How does a small helical protein cover a patch of greasy side chains while also satisfying the amides, backbone groups and charges around it? That is the problem posed by this site on Mini-ribonuclease 3 from Eubacteriales Family XIII Incertae Sedis.

The target sequence, possibly a single domain: MINIDNVQTATLAFLGDAVYEKAVRRMLVENGLNQADRLHRAAVKYVSAEGQSRAAAELCKGFLTEEEVRLVKRARNHKTTSHPRHVDPRKYKMATGFEALIGYLDLKGDEERLNQVISQSVHIINGRSSSAQKKAAGIDTATADREKE

The starting minibinder, 94 residues long: MLEELEKEFRELMKKINKGMKVSKEVYEELAEVQSGLFYLRVPSEEYEALKEKYGNANVPPEDLEEYKKEAEELKEKFEKIKEKIKEEQEKRKQ

Here is the predicted structure of the unmutated complex.
Amino acid sequence: MINIDNVQTATLAFLGDAVYEKAVRRMLVENGLNQADRLHRAAVKYVSAEGQSRAAAELCKGFLTEEEVRLVKRARNHKTTSHPRHVDPRKYKMATGFEALIGYLDLKGDEERLNQVISQSVHIINGRSSSAQKKAAGIDTATADREKE
Amino acid sequence: MLEELEKEFRELMKKINKGMKVSKEVYEELAEVQSGLFYLRVPSEEYEALKEKYGNANVPPEDLEEYKKEAEELKEKFEKIKEKIKEEQEKRKQ
């Protein structure tokens, strides 16, 4: 049995990439979507670095525990020598933090928390953030601009 | 009720799988409805069980109202998609 506390954040992200992709694909087909070519396109917004980085940024604003936020930030801050050319380095690093969180929850066996995080992430990526919650918490309007895409 | 929305969604997907044609844009919008159903399913099941057992559910009132709002918005979105499908079907008949 692997000691999860000794697993590198890059290894957690490696696992989380696959775990999250499977979850998104399973989610999409559960109620009858059955056209694979269209499903690949529909999945892009959820599994892209842009989608994942937006989800992670919003999750850190109160949905995640302090331990989970620390993990995301540690994985985001891990030094790397490569990233996709067309992706903003900050978004790529945040997406890596997101994937590390997913991998951590999966490897830990915390299926309920994993499902909660994935469910909330899908909601965020659909552009559904609570405007009343954001206004009451004093959330910067610059964050709202990112959701206008 | 989310169960009614999910049932209607499944019935529509059966028609599409049997040959009803929808545009790529409509199909992507249906995928967004499915992702919304996915988001709302777990809290909805837990809420209904708690409500049945204890009357008012254990869910904080603002969380409950937020989920109700999201469910209503998802239903509105689905209704608009059904209208788009109706328009696309009318064009194919003409």

All structures and changes in binding described here are computed, and none is measured. Each candidate makes one or two swaps in the parent, the best binder so far, and is compared with it.

Problem: What happens on swapping Lys24 to Asp, in the binder's second helix?

Solution: Predicted affinity is higher, and this candidate becomes the parent. Lysine only grazes target Arg38, whereas aspartate forms salt bridges with both Arg38 and Arg41. Replacing a like charge with an opposite one probably outweighs the contacts lost by binder Glu28 and Glu73.

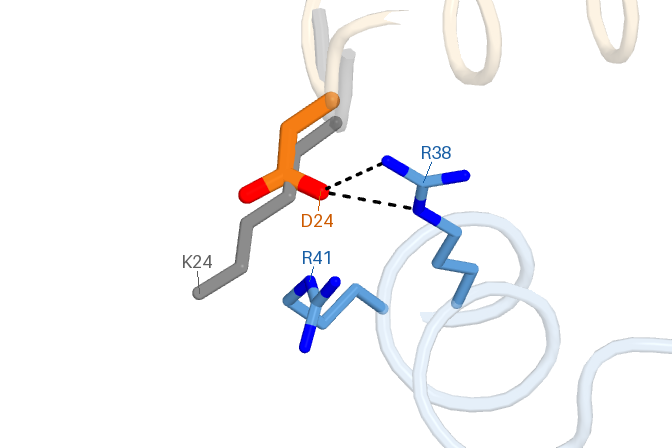
Lys24 to Asp beside target Arg38 and Arg41, with the old side chain gray, the new one orange and target residues blue. The close-ups each come from a single predicted structure, whose polar contacts are dashed; the description keeps to bonds found in a majority of the models.

Problem: How does Gln34 to Ser, further along that helix, fare?

Solution: It is predicted to bind worse and is dropped. Glutamine lies against target Leu28, Asn31 and Leu33, and hydrogen-bonds to Asn31 and the Met27 backbone. Serine keeps only the backbone bond, apparently too short for the rest.

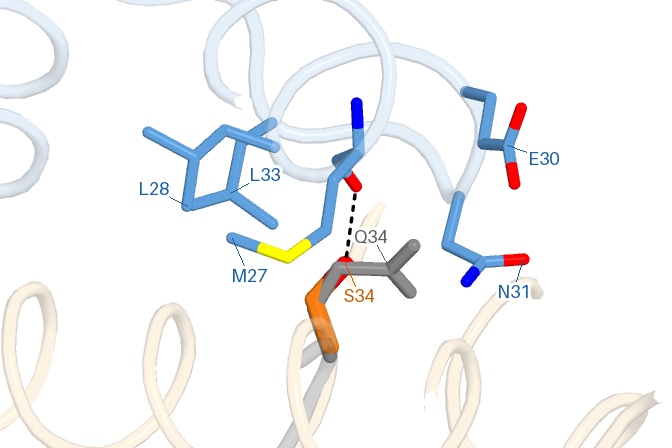
Gln34 to Ser, with target Met27, Leu28, Asn31 and Leu33.

Problem: What about Asn17 to Gly in the first helix, with Phe38 to Tyr in the second?

Solution: Predicted affinity is about the same, so the parent stays. Glycine gives up a hydrogen bond to the backbone of target Gly32. Tyrosine keeps the ring's contacts with target Met27, Ser119 and Val122, though not Ile118.

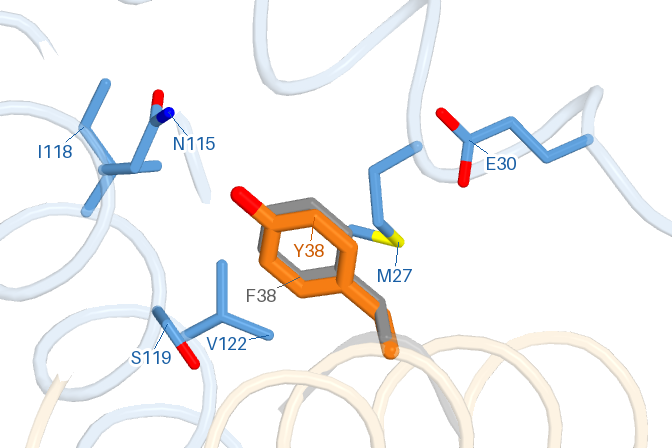
Phe38 to Tyr, with target Met27, Ile118, Ser119 and Val122.

Problem: What does Gln34 to Ile do?

Solution: This is expected to be a far weaker binder and is set aside. Isoleucine touches target Met27, Leu28, Asn31 and Leu33, but its side chain cannot hydrogen-bond. The binder shifts, and its Glu6 and Arg10 also lose their bonds to Asn31. Greasy bulk seems no substitute for the amide.

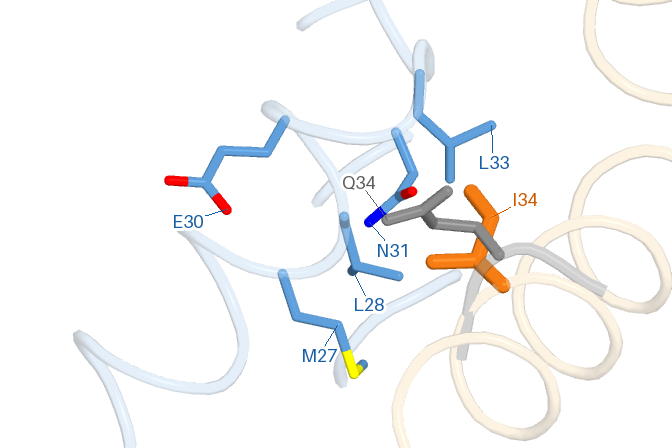
Gln34 to Ile, with target Met27, Leu28, Asn31 and Leu33.

Problem: How does Phe38 to Trp compare with the parent?

Solution: The two are about level in silico, and phenylalanine stays. The larger ring meets the same target residues, Met27, Ile118, Ser119 and Val122, so its extra area finds no new partner.

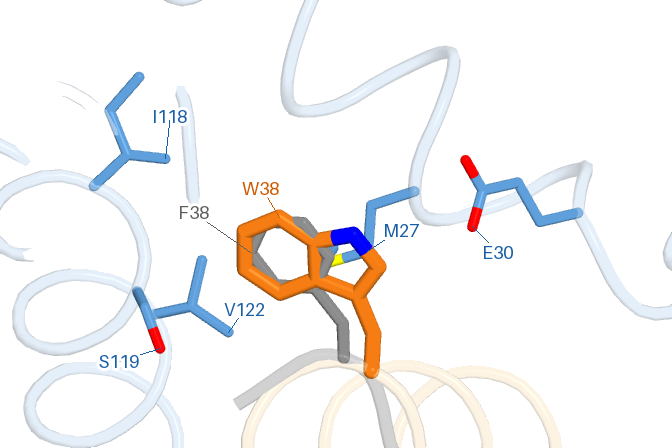
Phe38 to Trp, with target Met27, Ile118, Ser119 and Val122.

Problem: What follows from Asn17 to Ala together with Ala31 to Met in the second helix?

Solution: Predicted affinity is far lower, and neither swap is kept. No reliable bound arrangement emerges. In the parent, Ala31 sits just within reach of target Leu28, Leu33, Ala42 and Tyr46, so methionine may lack room, although neither swap is tested alone.

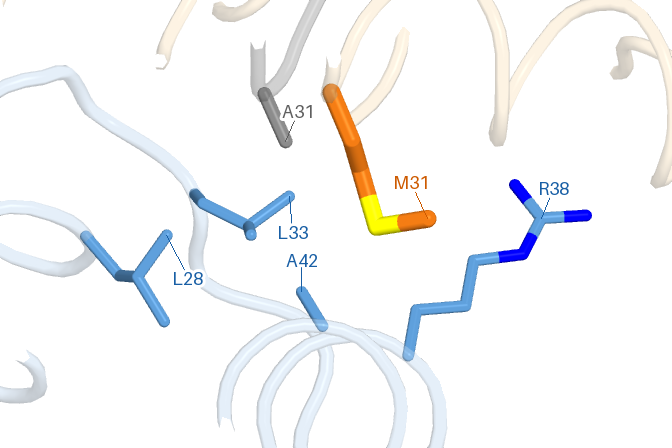
Ala31 to Met, with target Leu28, Leu33, Arg38 and Ala42.

Problem: What is the effect of Tyr39 to Lys, in the second helix?

Solution: The candidate underperforms in silico, leaving the parent in place. Tyrosine rests on target His123, and lysine reaches both His123 and Ser119. However, binder Ser35 loses its packing against target Tyr46, and binder Phe38 against Val122, suggesting a looser fit nearby.

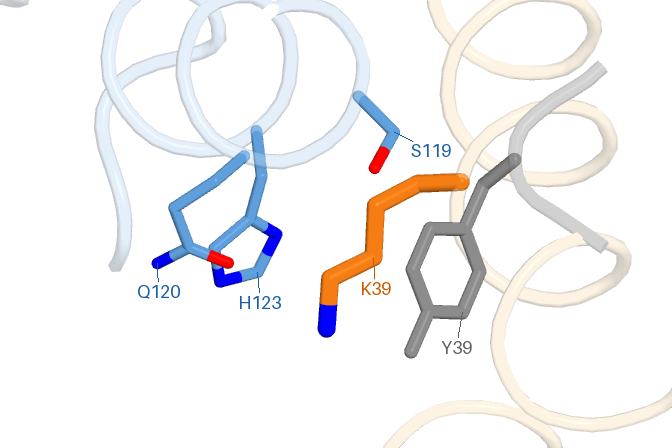
Tyr39 to Lys, with target Ser119, Gln120 and His123.

Problem: How do Ser35 to Ala in the second helix and Asp63 to Leu in the third fare together?

Solution: The pair is predicted to bind better, and both enter the parent. Alanine gives up hydrogen bonds to target Tyr46 and Asn126 but stays against Met27 and Tyr46, while binder Glu32, Gln34 and Tyr39 gain contacts. Position 63 has no lasting target contact in either form. A methyl group may suit the partly greasy spot at 35, but the credit cannot be divided.

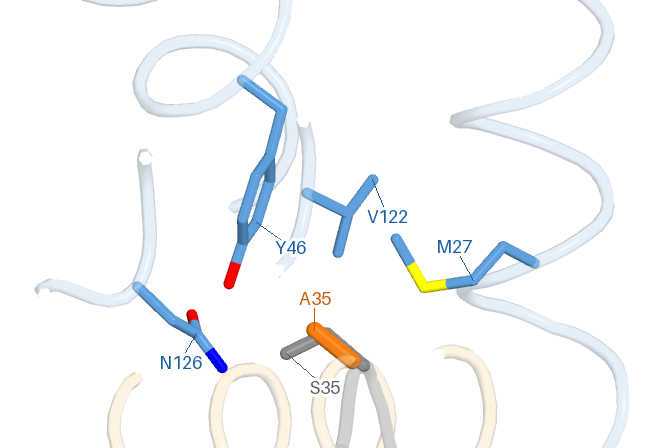
Ser35 to Ala, with target Met27, Tyr46, Val122 and Asn126.

Problem: What if Phe38 to Tyr comes with Glu70 to Arg, in the third helix?

Solution: Predicted affinity is lower, and both are discarded. The ring keeps target Met27 but leaves Ile118, Ser119 and Val122 for Glu30. Arginine retains contact with target His123 and adds a hydrogen bond to Gln120. Tyrosine is tolerated in the earlier pairing, so the cost may come from arginine, the combination or the changed parent.

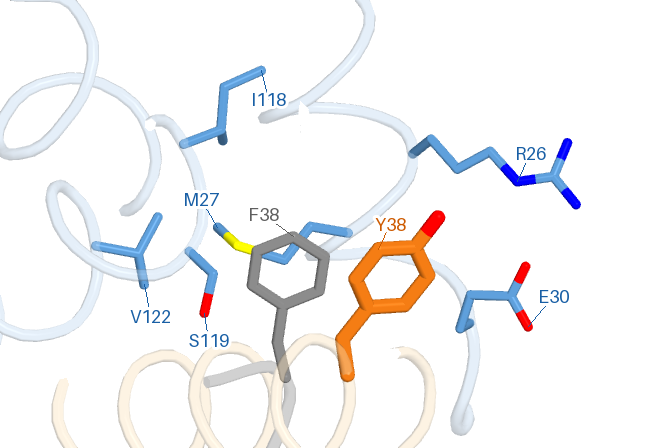
Phe38 to Tyr, with target Met27, Glu30, Ile118, Ser119 and Val122.

Problem: What comes of Val42 to Gly, in the second helix?

Solution: Predicted binding hardly moves, and valine remains. It only brushes target Ser119, so there is probably little to lose when glycine makes no contact.

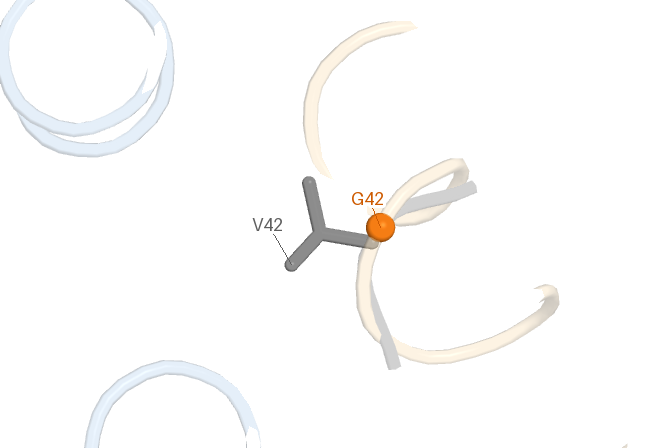
Val42 to Gly, with the old binder overlaid on the new pose and no target residue close enough to draw.

Problem: And Glu73 to Ala, in the third helix?

Solution: Expected affinity is essentially unchanged, so the parent stands. Neither side chain holds a steady target contact in this comparison.

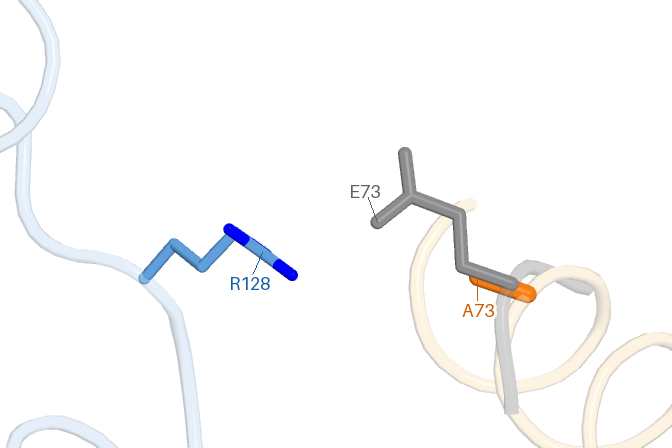
Glu73 to Ala, with target Arg128.

Problem: What do Phe9 to Tyr in the first helix and Glu46 to Gln in the second do?

Solution: The candidate roughly ties in silico and is not adopted. Tyrosine keeps target Asn31 but loses Leu33, while position 46 trades a glancing contact with target Gln116 for packing against Ala136.

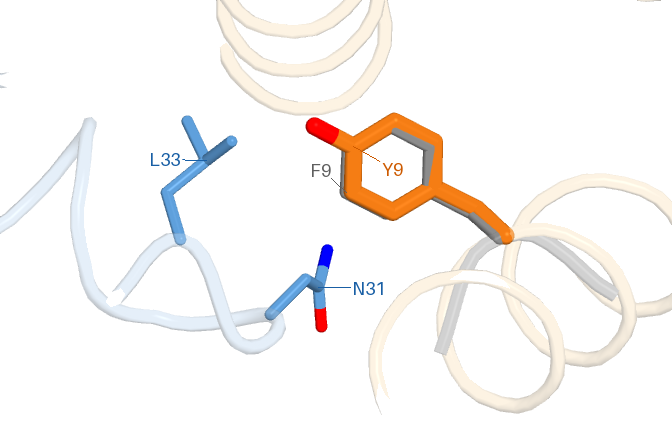
Phe9 to Tyr, with target Asn31 and Leu33.

Problem: How does the binder respond to Pro43 to Leu, in the second helix?

Solution: It is expected to be a stronger binder and becomes the parent. Neither residue has a steady target contact, so the effect looks indirect, perhaps because leucine suits a helix better than proline. Binder Glu28 gains a salt bridge to target Lys45 and binder Glu32 settles against Asn126, although binder Glu6 and Tyr39 lose hydrogen bonds.

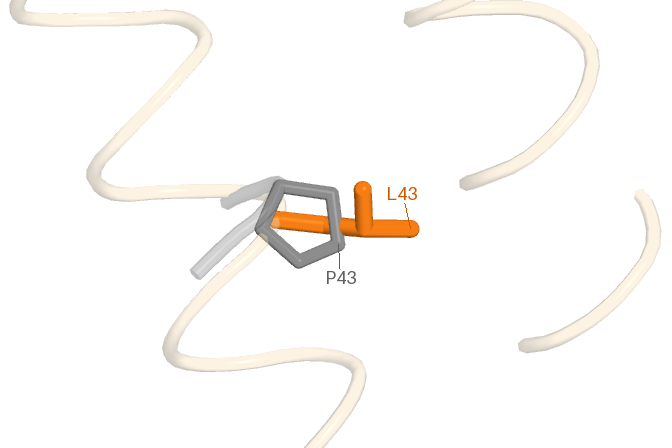
Pro43 to Leu, with the old binder overlaid on the new pose and no target residue near enough to show.

Problem: What results from Asn17 to Gln plus Tyr39 to Leu?

Solution: Predicted affinity is similar, and the parent is retained. The hydrogen bond from position 17 moves from the target's Gly32 backbone to Asn34. Leucine keeps target Ser119 and His123 but loses Gln120, hinting that a ring is not essential here.

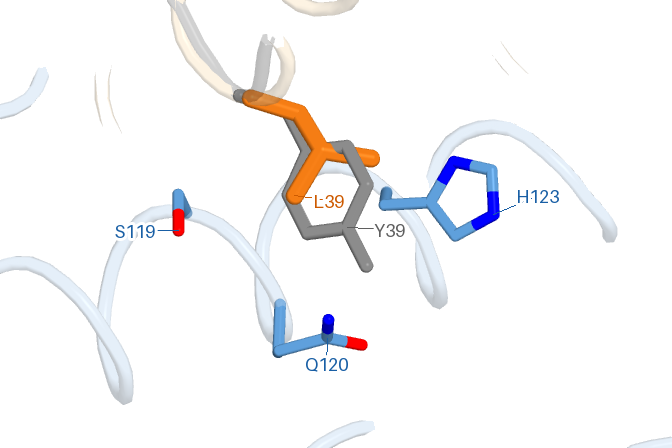
Tyr39 to Leu, with the old binder overlaid on the new pose beside target Ser119, Gln120 and His123.

Problem: Where does Glu6 to Gln, in the first helix, rank?

Solution: It is predicted to bind about as well as the parent, which stays. Glutamate scarcely reaches target Asn31, whereas glutamine lies against it and forms a hydrogen bond. Binder Arg41 also gains a salt bridge to target Glu30. These added contacts do not explain the tie.

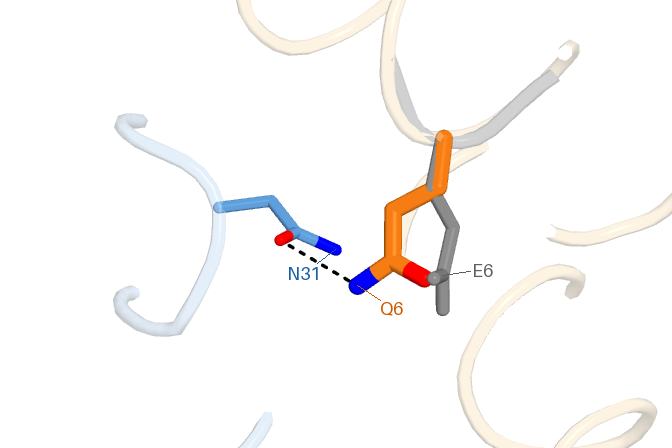
Glu6 to Gln, with target Asn31.

Problem: What happens with Tyr27 to Thr, in the second helix?

Solution: It underperforms in silico, so tyrosine is kept. The ring spans target Leu33, Gln35 and Arg38, with hydrogen bonds to the backbone of Asn34 and Gln35. Threonine touches and bonds to Arg38 alone, and binder Phe9 and Gln34 also lose target Leu33. New contacts from binder Ile16 and Asn17 apparently do not compensate.

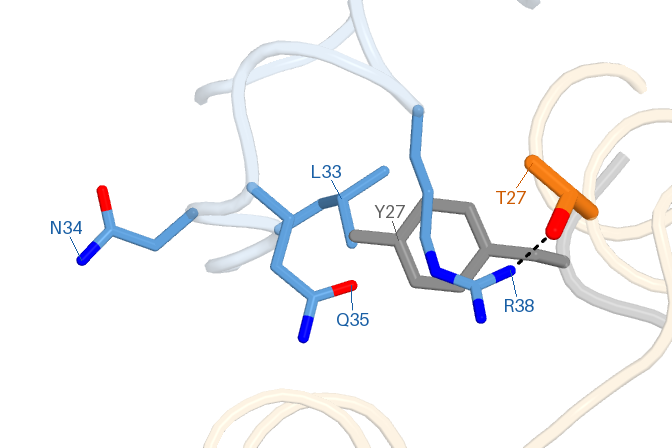
Tyr27 to Thr, with target Leu33, Asn34, Gln35 and Arg38.

The best candidate overall carries Lys24 to Asp, Ser35 to Ala, Pro43 to Leu and Asp63 to Leu. It is predicted to bind far better than the start, with a confidently modelled interface.

Its sequence: MLEELEKEFRELMKKINKGMKVSDEVYEELAEVQAGLFYLRVLSEEYEALKEKYGNANVPPELLEEYKKEAEELKEKFEKIKEKIKEEQEKRKQ

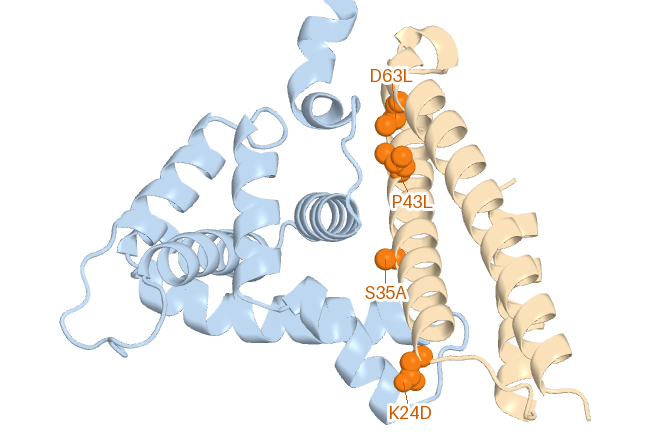
The final complex, with the target pale blue, the binder pale orange and side chains that differ from the start as orange spheres.

What does this target want from a binder? The predictions favor an interface carried by the second helix. Acidic side chains suit the target's basic residues, with binder Asp24 facing Arg38 and Arg41, and binder Glu28 and Glu32 facing Lys45. Binder Tyr27 and Gln34 combine packing with hydrogen bonds around the target loop from Asn31 to Gln35. An aromatic ring at 38 covers target Met27 and Val122, and tyrosine or perhaps leucine at 39 meets target His123. Alanine appears to suit 31 and 35, though that evidence comes from paired swaps, and leucine is preferred to proline at 43.

Binder positions 6, 9, 42, 46 and 73 tolerate the swaps tried. The predictions argue against lysine at 24 or 39, a short side chain at 27, removing the amide at 34 and, probably, added bulk at 31.